# Side-chain swaps in a minibinder against an Rpn family protein

A helical tryptophan stands out among the smaller side chains at this site on the target, an Rpn family recombination-promoting nuclease/putative transposase from Adlercreutzia. A two-helix minibinder of 63 residues lies against it. All structures and binding effects described here are computed, not measured.

Target: MPKRFLKFSDRWMFNRVLCEKEVCRKVLRAALGIEVGEITYLNAEQAKEPAAASRGVRMDVFAREGSRVFDIEMQVSPEDRIGRRMRYYQAAIDATELGPGEDYGLLPESFVVFFCATDPFRAGEAVYSIERVCLDAPELVAGDDSHWRVFNASAAEDVAC

Starting binder: MTRRQRRAMRLARRLFRELLERIERAGDIDPDDEEAVEALTEEIDDFRDSILDVFDALEEEDD

Each mutant is built on the incumbent, the best design so far, and compared with it. Swaps always refer to the binder.

## Ala8Gly and Arg48Gln

With Ala8Gly and Arg48Gln, the binder is predicted to grip the target far better. In the second helix, Arg48 sits near the like-charged target Arg16. Glutamine keeps the hydrogen bond to that residue's backbone and adds one to target Val17, plausibly relieving repulsion. Gly8, in the first helix, only grazes target Ala30, while binder Arg6 gains contacts near the target's C-terminus. Both swaps are carried forward, with their separate contributions unknown.

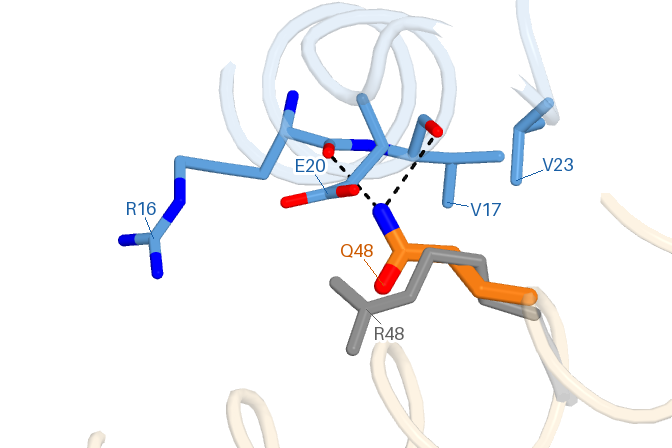
Arg48Gln beside target Arg16, Val17, Glu20 and Val23, with the old side chain gray, the new orange and the target's residues blue. Here and below, any dashes link polar atoms that lie close in one sampled model; the description keeps to bonds found in a majority of the models.

## Arg13Leu and Leu20Asp

The binder bearing Arg13Leu and Leu20Asp is expected to fall far below the incumbent. In the first helix, leucine forfeits Arg13's salt bridge with target Asp158 and its hydrogen bonds to the neighboring loop. Asp20 replaces a nonpolar contact at target Ala117 with a charge against target Met74, probably a costly place to shed water.

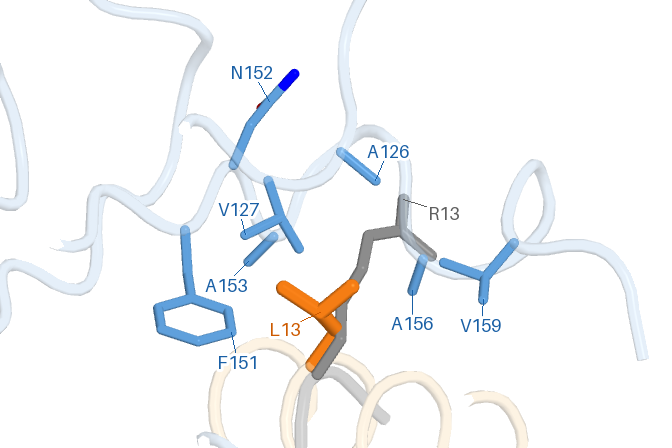
Arg13Leu near target Ala126, Phe151, Asn152 and Ala156.

## Gln5Arg and Arg17Ser

Our model suggests that Gln5Arg with Arg17Ser greatly hinders recognition. Near the binder's N-terminus, Arg5 gives up glutamine's hydrogen bond to the backbone of target Gly33 and approaches the positive target Arg149. Ser17 seems too short to preserve arginine's bond to the backbone of target Ala153.

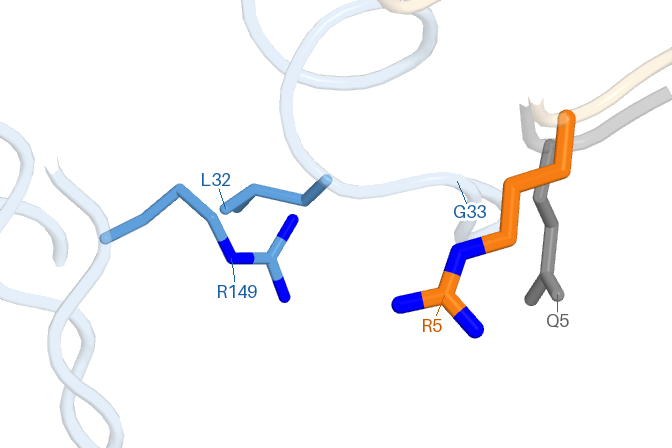
Gln5Arg near target Leu32, Gly33 and Arg149.

## Leu20Met and Ile23Leu

As long as Leu20Met and Ile23Leu are included, the binder is predicted to trail the incumbent badly. Met20 still meets target Ala117, and Leu23 keeps target Met13 while exchanging target Asp10 for Phe8. These modest changes late in the first helix do not explain so large a loss.

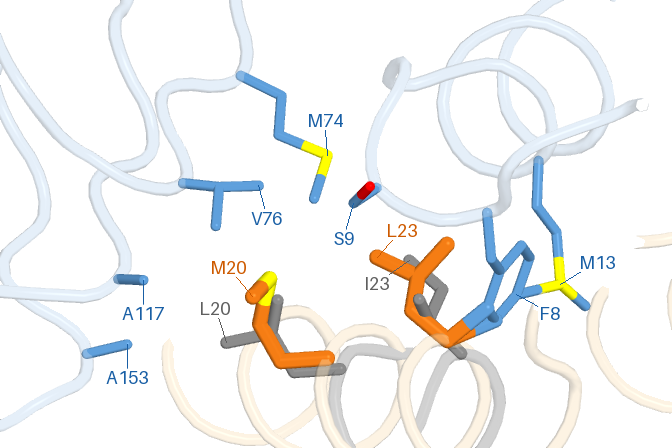
Leu20Met and Ile23Leu among target Phe8, Met13, Met74 and Ala117.

## Pro31Arg and Asp56Ser

With Pro31Arg and Asp56Ser, the modelled grip weakens. Arg31 retains proline's contact with target Phe8 but may loosen the binder's connecting loop. In the second helix, Ser56 reduces a salt bridge with target Lys26 to a hydrogen bond, giving up charge complementarity.

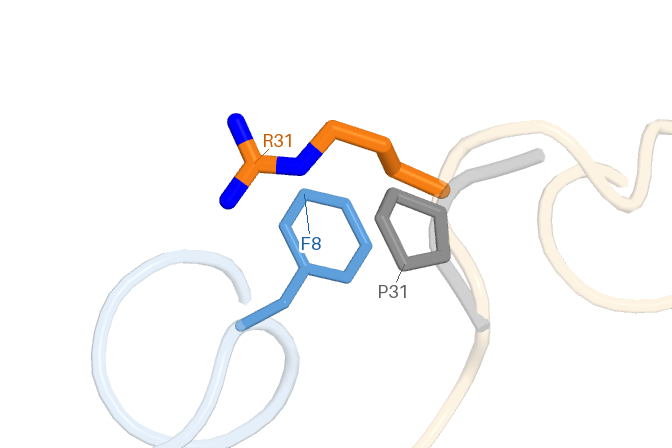
Pro31Arg beside target Phe8.

## Thr41Asn and Phe55Val

The binder bearing Thr41Asn and Phe55Val is predicted to outperform the incumbent. Thr41 only brushes target Trp12, whereas asparagine rests against it and hydrogen-bonds to target Arg16. Further along the second helix, Val55 keeps target Lys26 but relinquishes the ring's contacts with target Val27 and Ala30. The asparagine offers the more visible explanation, although neither swap is tested alone. Both enter the incumbent.

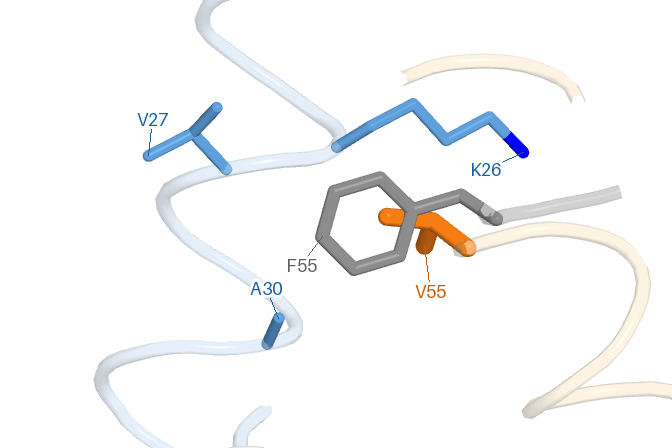
Phe55Val beside target Lys26, Val27 and Ala30.

## Ala12Val and Leu52Met

Our model suggests that Ala12Val with Leu52Met hinders recognition. Binder Ala12 nestles against target Ala30, Ala31 and Phe151. Valine also reaches target Phe115, but its branch may crowd the space, and it suits a helix less well. Met52 keeps leucine's partners, target Glu22, Val23 and Lys26.

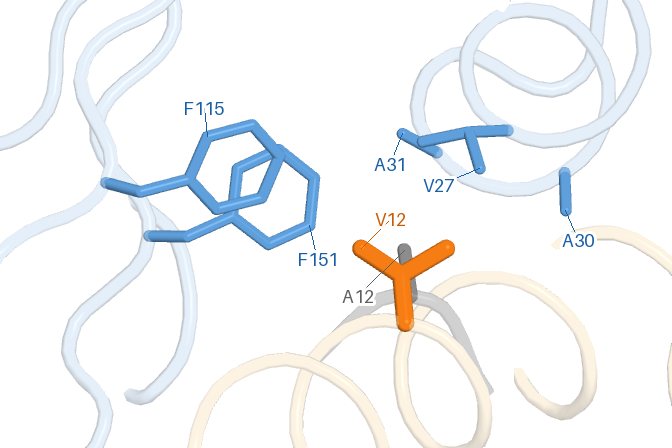
Ala12Val among target Ala30, Ala31, Phe115 and Phe151.

## Arg17Ala and Ile51Ser

As long as Arg17Ala and Ile51Ser are present, the binder is expected to lag far behind. Alanine cannot supply the side-chain hydrogen bond to target Ala153, and the small, polar Ser51 abandons isoleucine's contact with target Val23. Each helix thus loses a point of attachment.

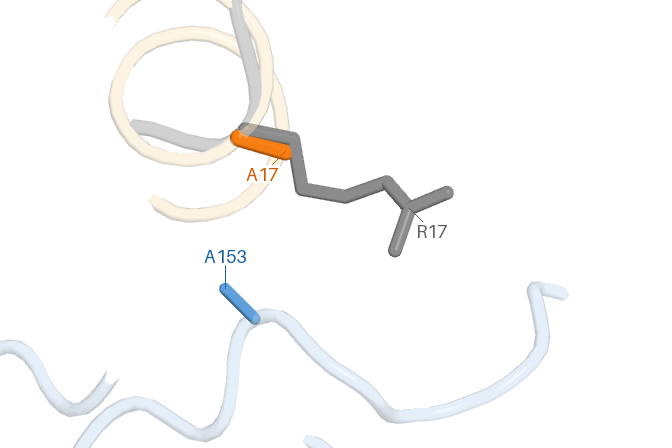
Arg17Ala beside target Ala153.

## Met9Gln and Val55Leu

With Met9Gln and Val55Leu, the predicted grip is about the same, and the incumbent stays. Gln9 keeps methionine's contacts with target Val127 and Phe151 but loses target Arg149 and Val159. Leu55 recovers target Val27 and Ala30, so the effects may cancel. Binder Arg6 lets go of the target's C-terminal residues here, as in the weaker mutants, which makes that loss a poor guide to outcome.

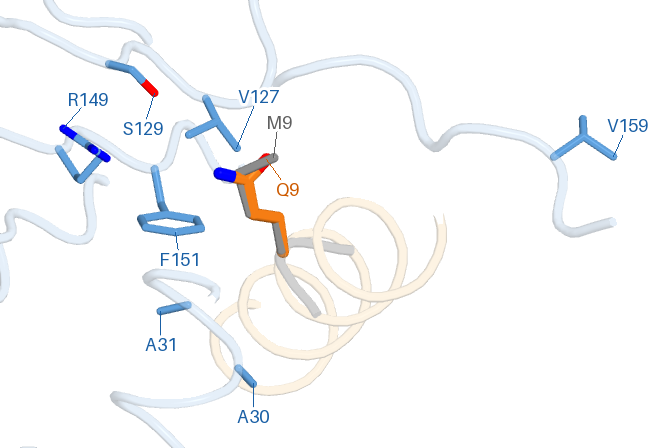
Met9Gln near target Val127, Arg149, Phe151 and Val159.

## Arg13Gln and Asp45Glu

The binder bearing Arg13Gln and Asp45Glu is predicted to perform like the incumbent, which is retained. Gln13 keeps a hydrogen bond to the backbone of target Asn152 but loses the salt bridge with target Asp158. That bridge appears dispensable, perhaps because binder Arg17 now pairs with target Glu157. Neither acid at binder position 45 makes a lasting contact.

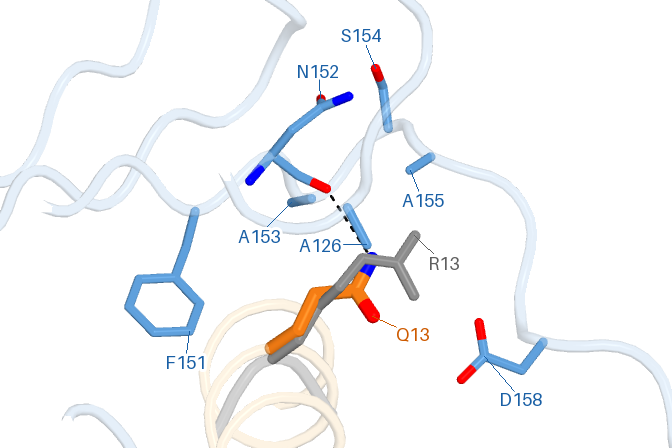
Arg13Gln near target Asn152, Ala153, Ala155 and Asp158.

## Arg10Lys and Phe16Asn

Our model suggests that Arg10Lys with Phe16Asn severely hinders recognition. Binder Phe16 lies against target Met74, Phe115, Cys116 and Ala153, a largely nonpolar surface that the small, polar asparagine mostly vacates. Lys10 loses arginine's hydrogen bond to the backbone of target Val159, and the binder shifts position.

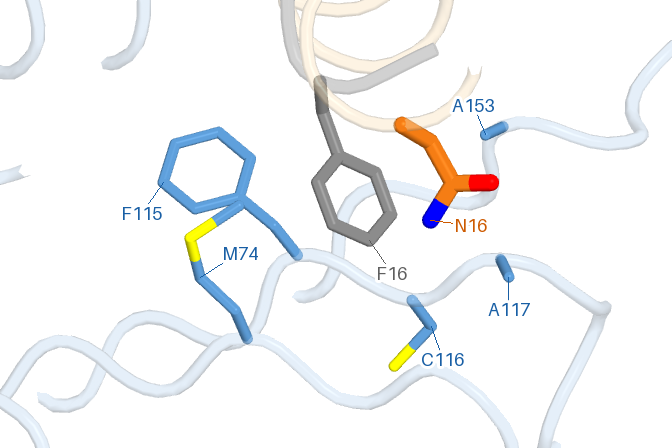
Phe16Asn among target Met74, Phe115, Cys116, Ala117 and Ala153.

## Phe16Tyr and Arg17Ile

As long as Phe16Tyr and Arg17Ile are included, the binder is expected to underperform by a wide margin. Tyrosine keeps the ring's contacts and adds hydrogen bonds to the backbone of target Gln75, Phe115 and Ala117, but the binder is displaced. Ile17 loses target Ala153 altogether. Either that loss or the need to accommodate a hydroxyl could be responsible.

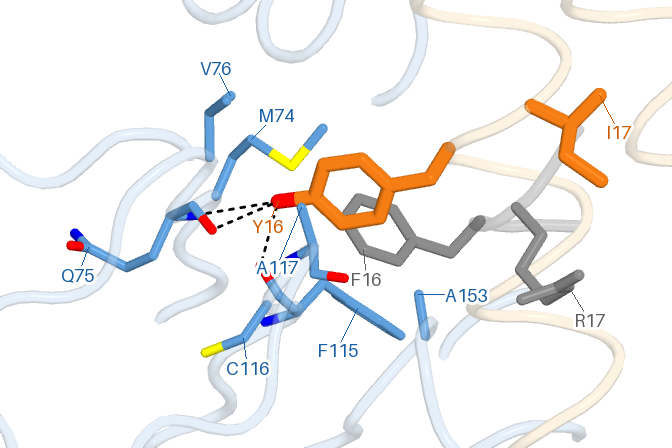
Phe16Tyr and Arg17Ile near target Met74, Gln75, Phe115, Ala117 and Ala153.

## Ala12Pro and Arg22Ile

With Ala12Pro and Arg22Ile, the computed grip is far worse. Pro12 adds target Phe115 to alanine's partners, and Ile22 meets target Met13 more fully than arginine does. However, proline lacks the backbone hydrogen a helix needs, and distortion may explain why binder Gln5 releases target Gly33.

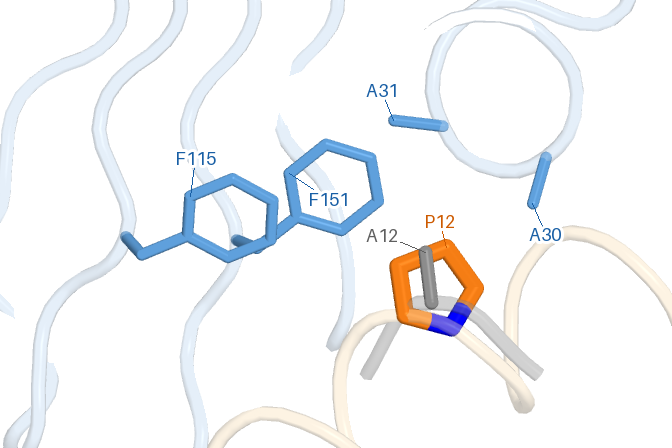
Ala12Pro among target Ala30, Ala31, Phe115 and Phe151.

## Arg13Tyr and Val55Gln

The binder bearing Arg13Tyr and Val55Gln is predicted to fall well short of the incumbent. Tyr13 still hydrogen-bonds to target Ala153 and Ala155 but loses the bond to target Asn152, which both arginine and glutamine make. The polar Gln55 leaves target Lys26, suggesting that this position prefers a nonpolar side chain.

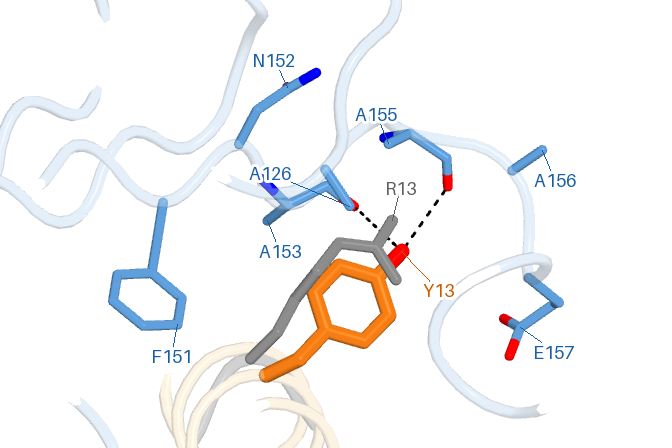
Arg13Tyr near target Asn152, Ala153 and Ala155.

## Arg4Lys and Ala12Ile

Our model suggests that Arg4Lys with Ala12Ile strongly hinders recognition. Lys4 stays positive yet loses arginine's salt bridge with target Glu35. Ile12 reaches target Val27 and Phe115 at the expense of Phe151, again consistent with a space best suited to alanine.

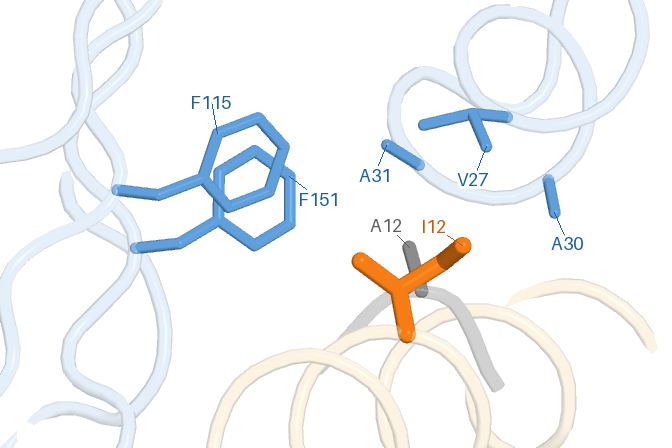
Ala12Ile among target Val27, Ala30, Ala31, Phe115 and Phe151.

## Asp28Arg and Leu40Lys

As long as Asp28Arg and Leu40Lys are present, the binder is expected to trail far behind. In the connecting loop, Arg28 touches target Phe5 but brings a like charge near target Lys7, which aspartate only skims. Lys40 leaves target Trp12 and Met13 for Phe8, probably sacrificing useful hydrophobic burial.

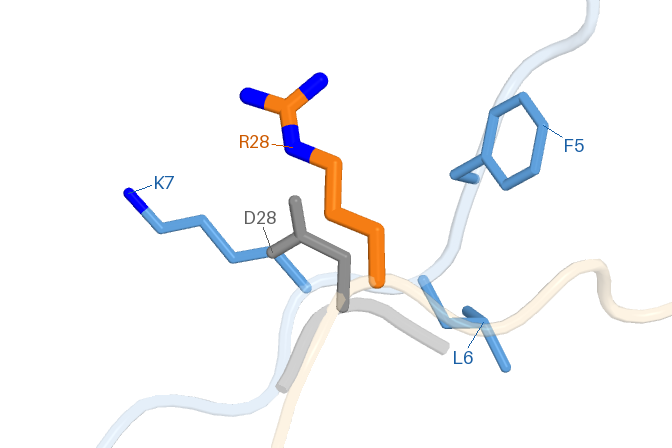
Asp28Arg near target Phe5, Leu6 and Lys7, with the old binder superimposed on the new pose.

## The final design and the target's preferences

The best design carries Ala8Gly, Thr41Asn, Arg48Gln and Phe55Val. Its interface is modelled with confidence, and it is predicted to bind far better than the starting binder.

Final binder: MTRRQRRGMRLARRLFRELLERIERAGDIDPDDEEAVEALNEEIDDFQDSILDVVDALEEEDD

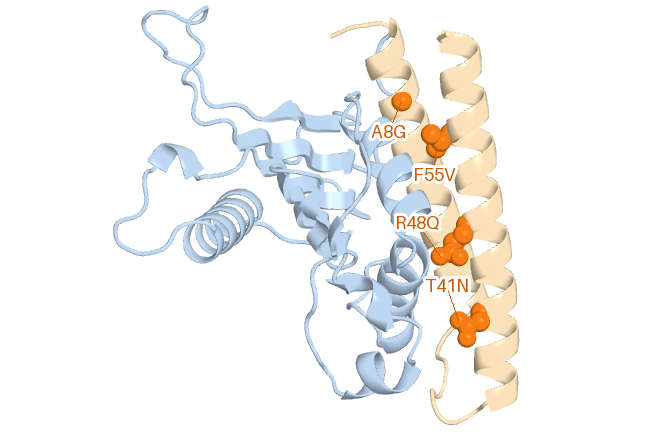
The final complex, with the target pale blue, the binder pale orange and side chains that differ from the start shown as orange spheres.

Because swaps come in pairs, preferences at single positions remain inferences. On the binder's first helix, the predictions favor a small alanine at 12, phenylalanine at 16 against target Met74 and Phe115, and the nonpolar Leu20 and Ile23. They also favor side chains that hydrogen-bond to the target's backbone: glutamine at 5, arginine or glutamine at 13, and arginine at 17.

On the second helix, the predictions favor leucine at 40 against target Trp12 and Met13, isoleucine at 51 against target Val23, and valine or leucine at 55. Neutral amides at 41 and 48 suit the surroundings of target Arg16, and aspartate at 56 complements target Lys26. They disfavor bulk or proline at binder position 12, charges at 20 and 40, and positive side chains near target Lys7, Arg16 or Arg149.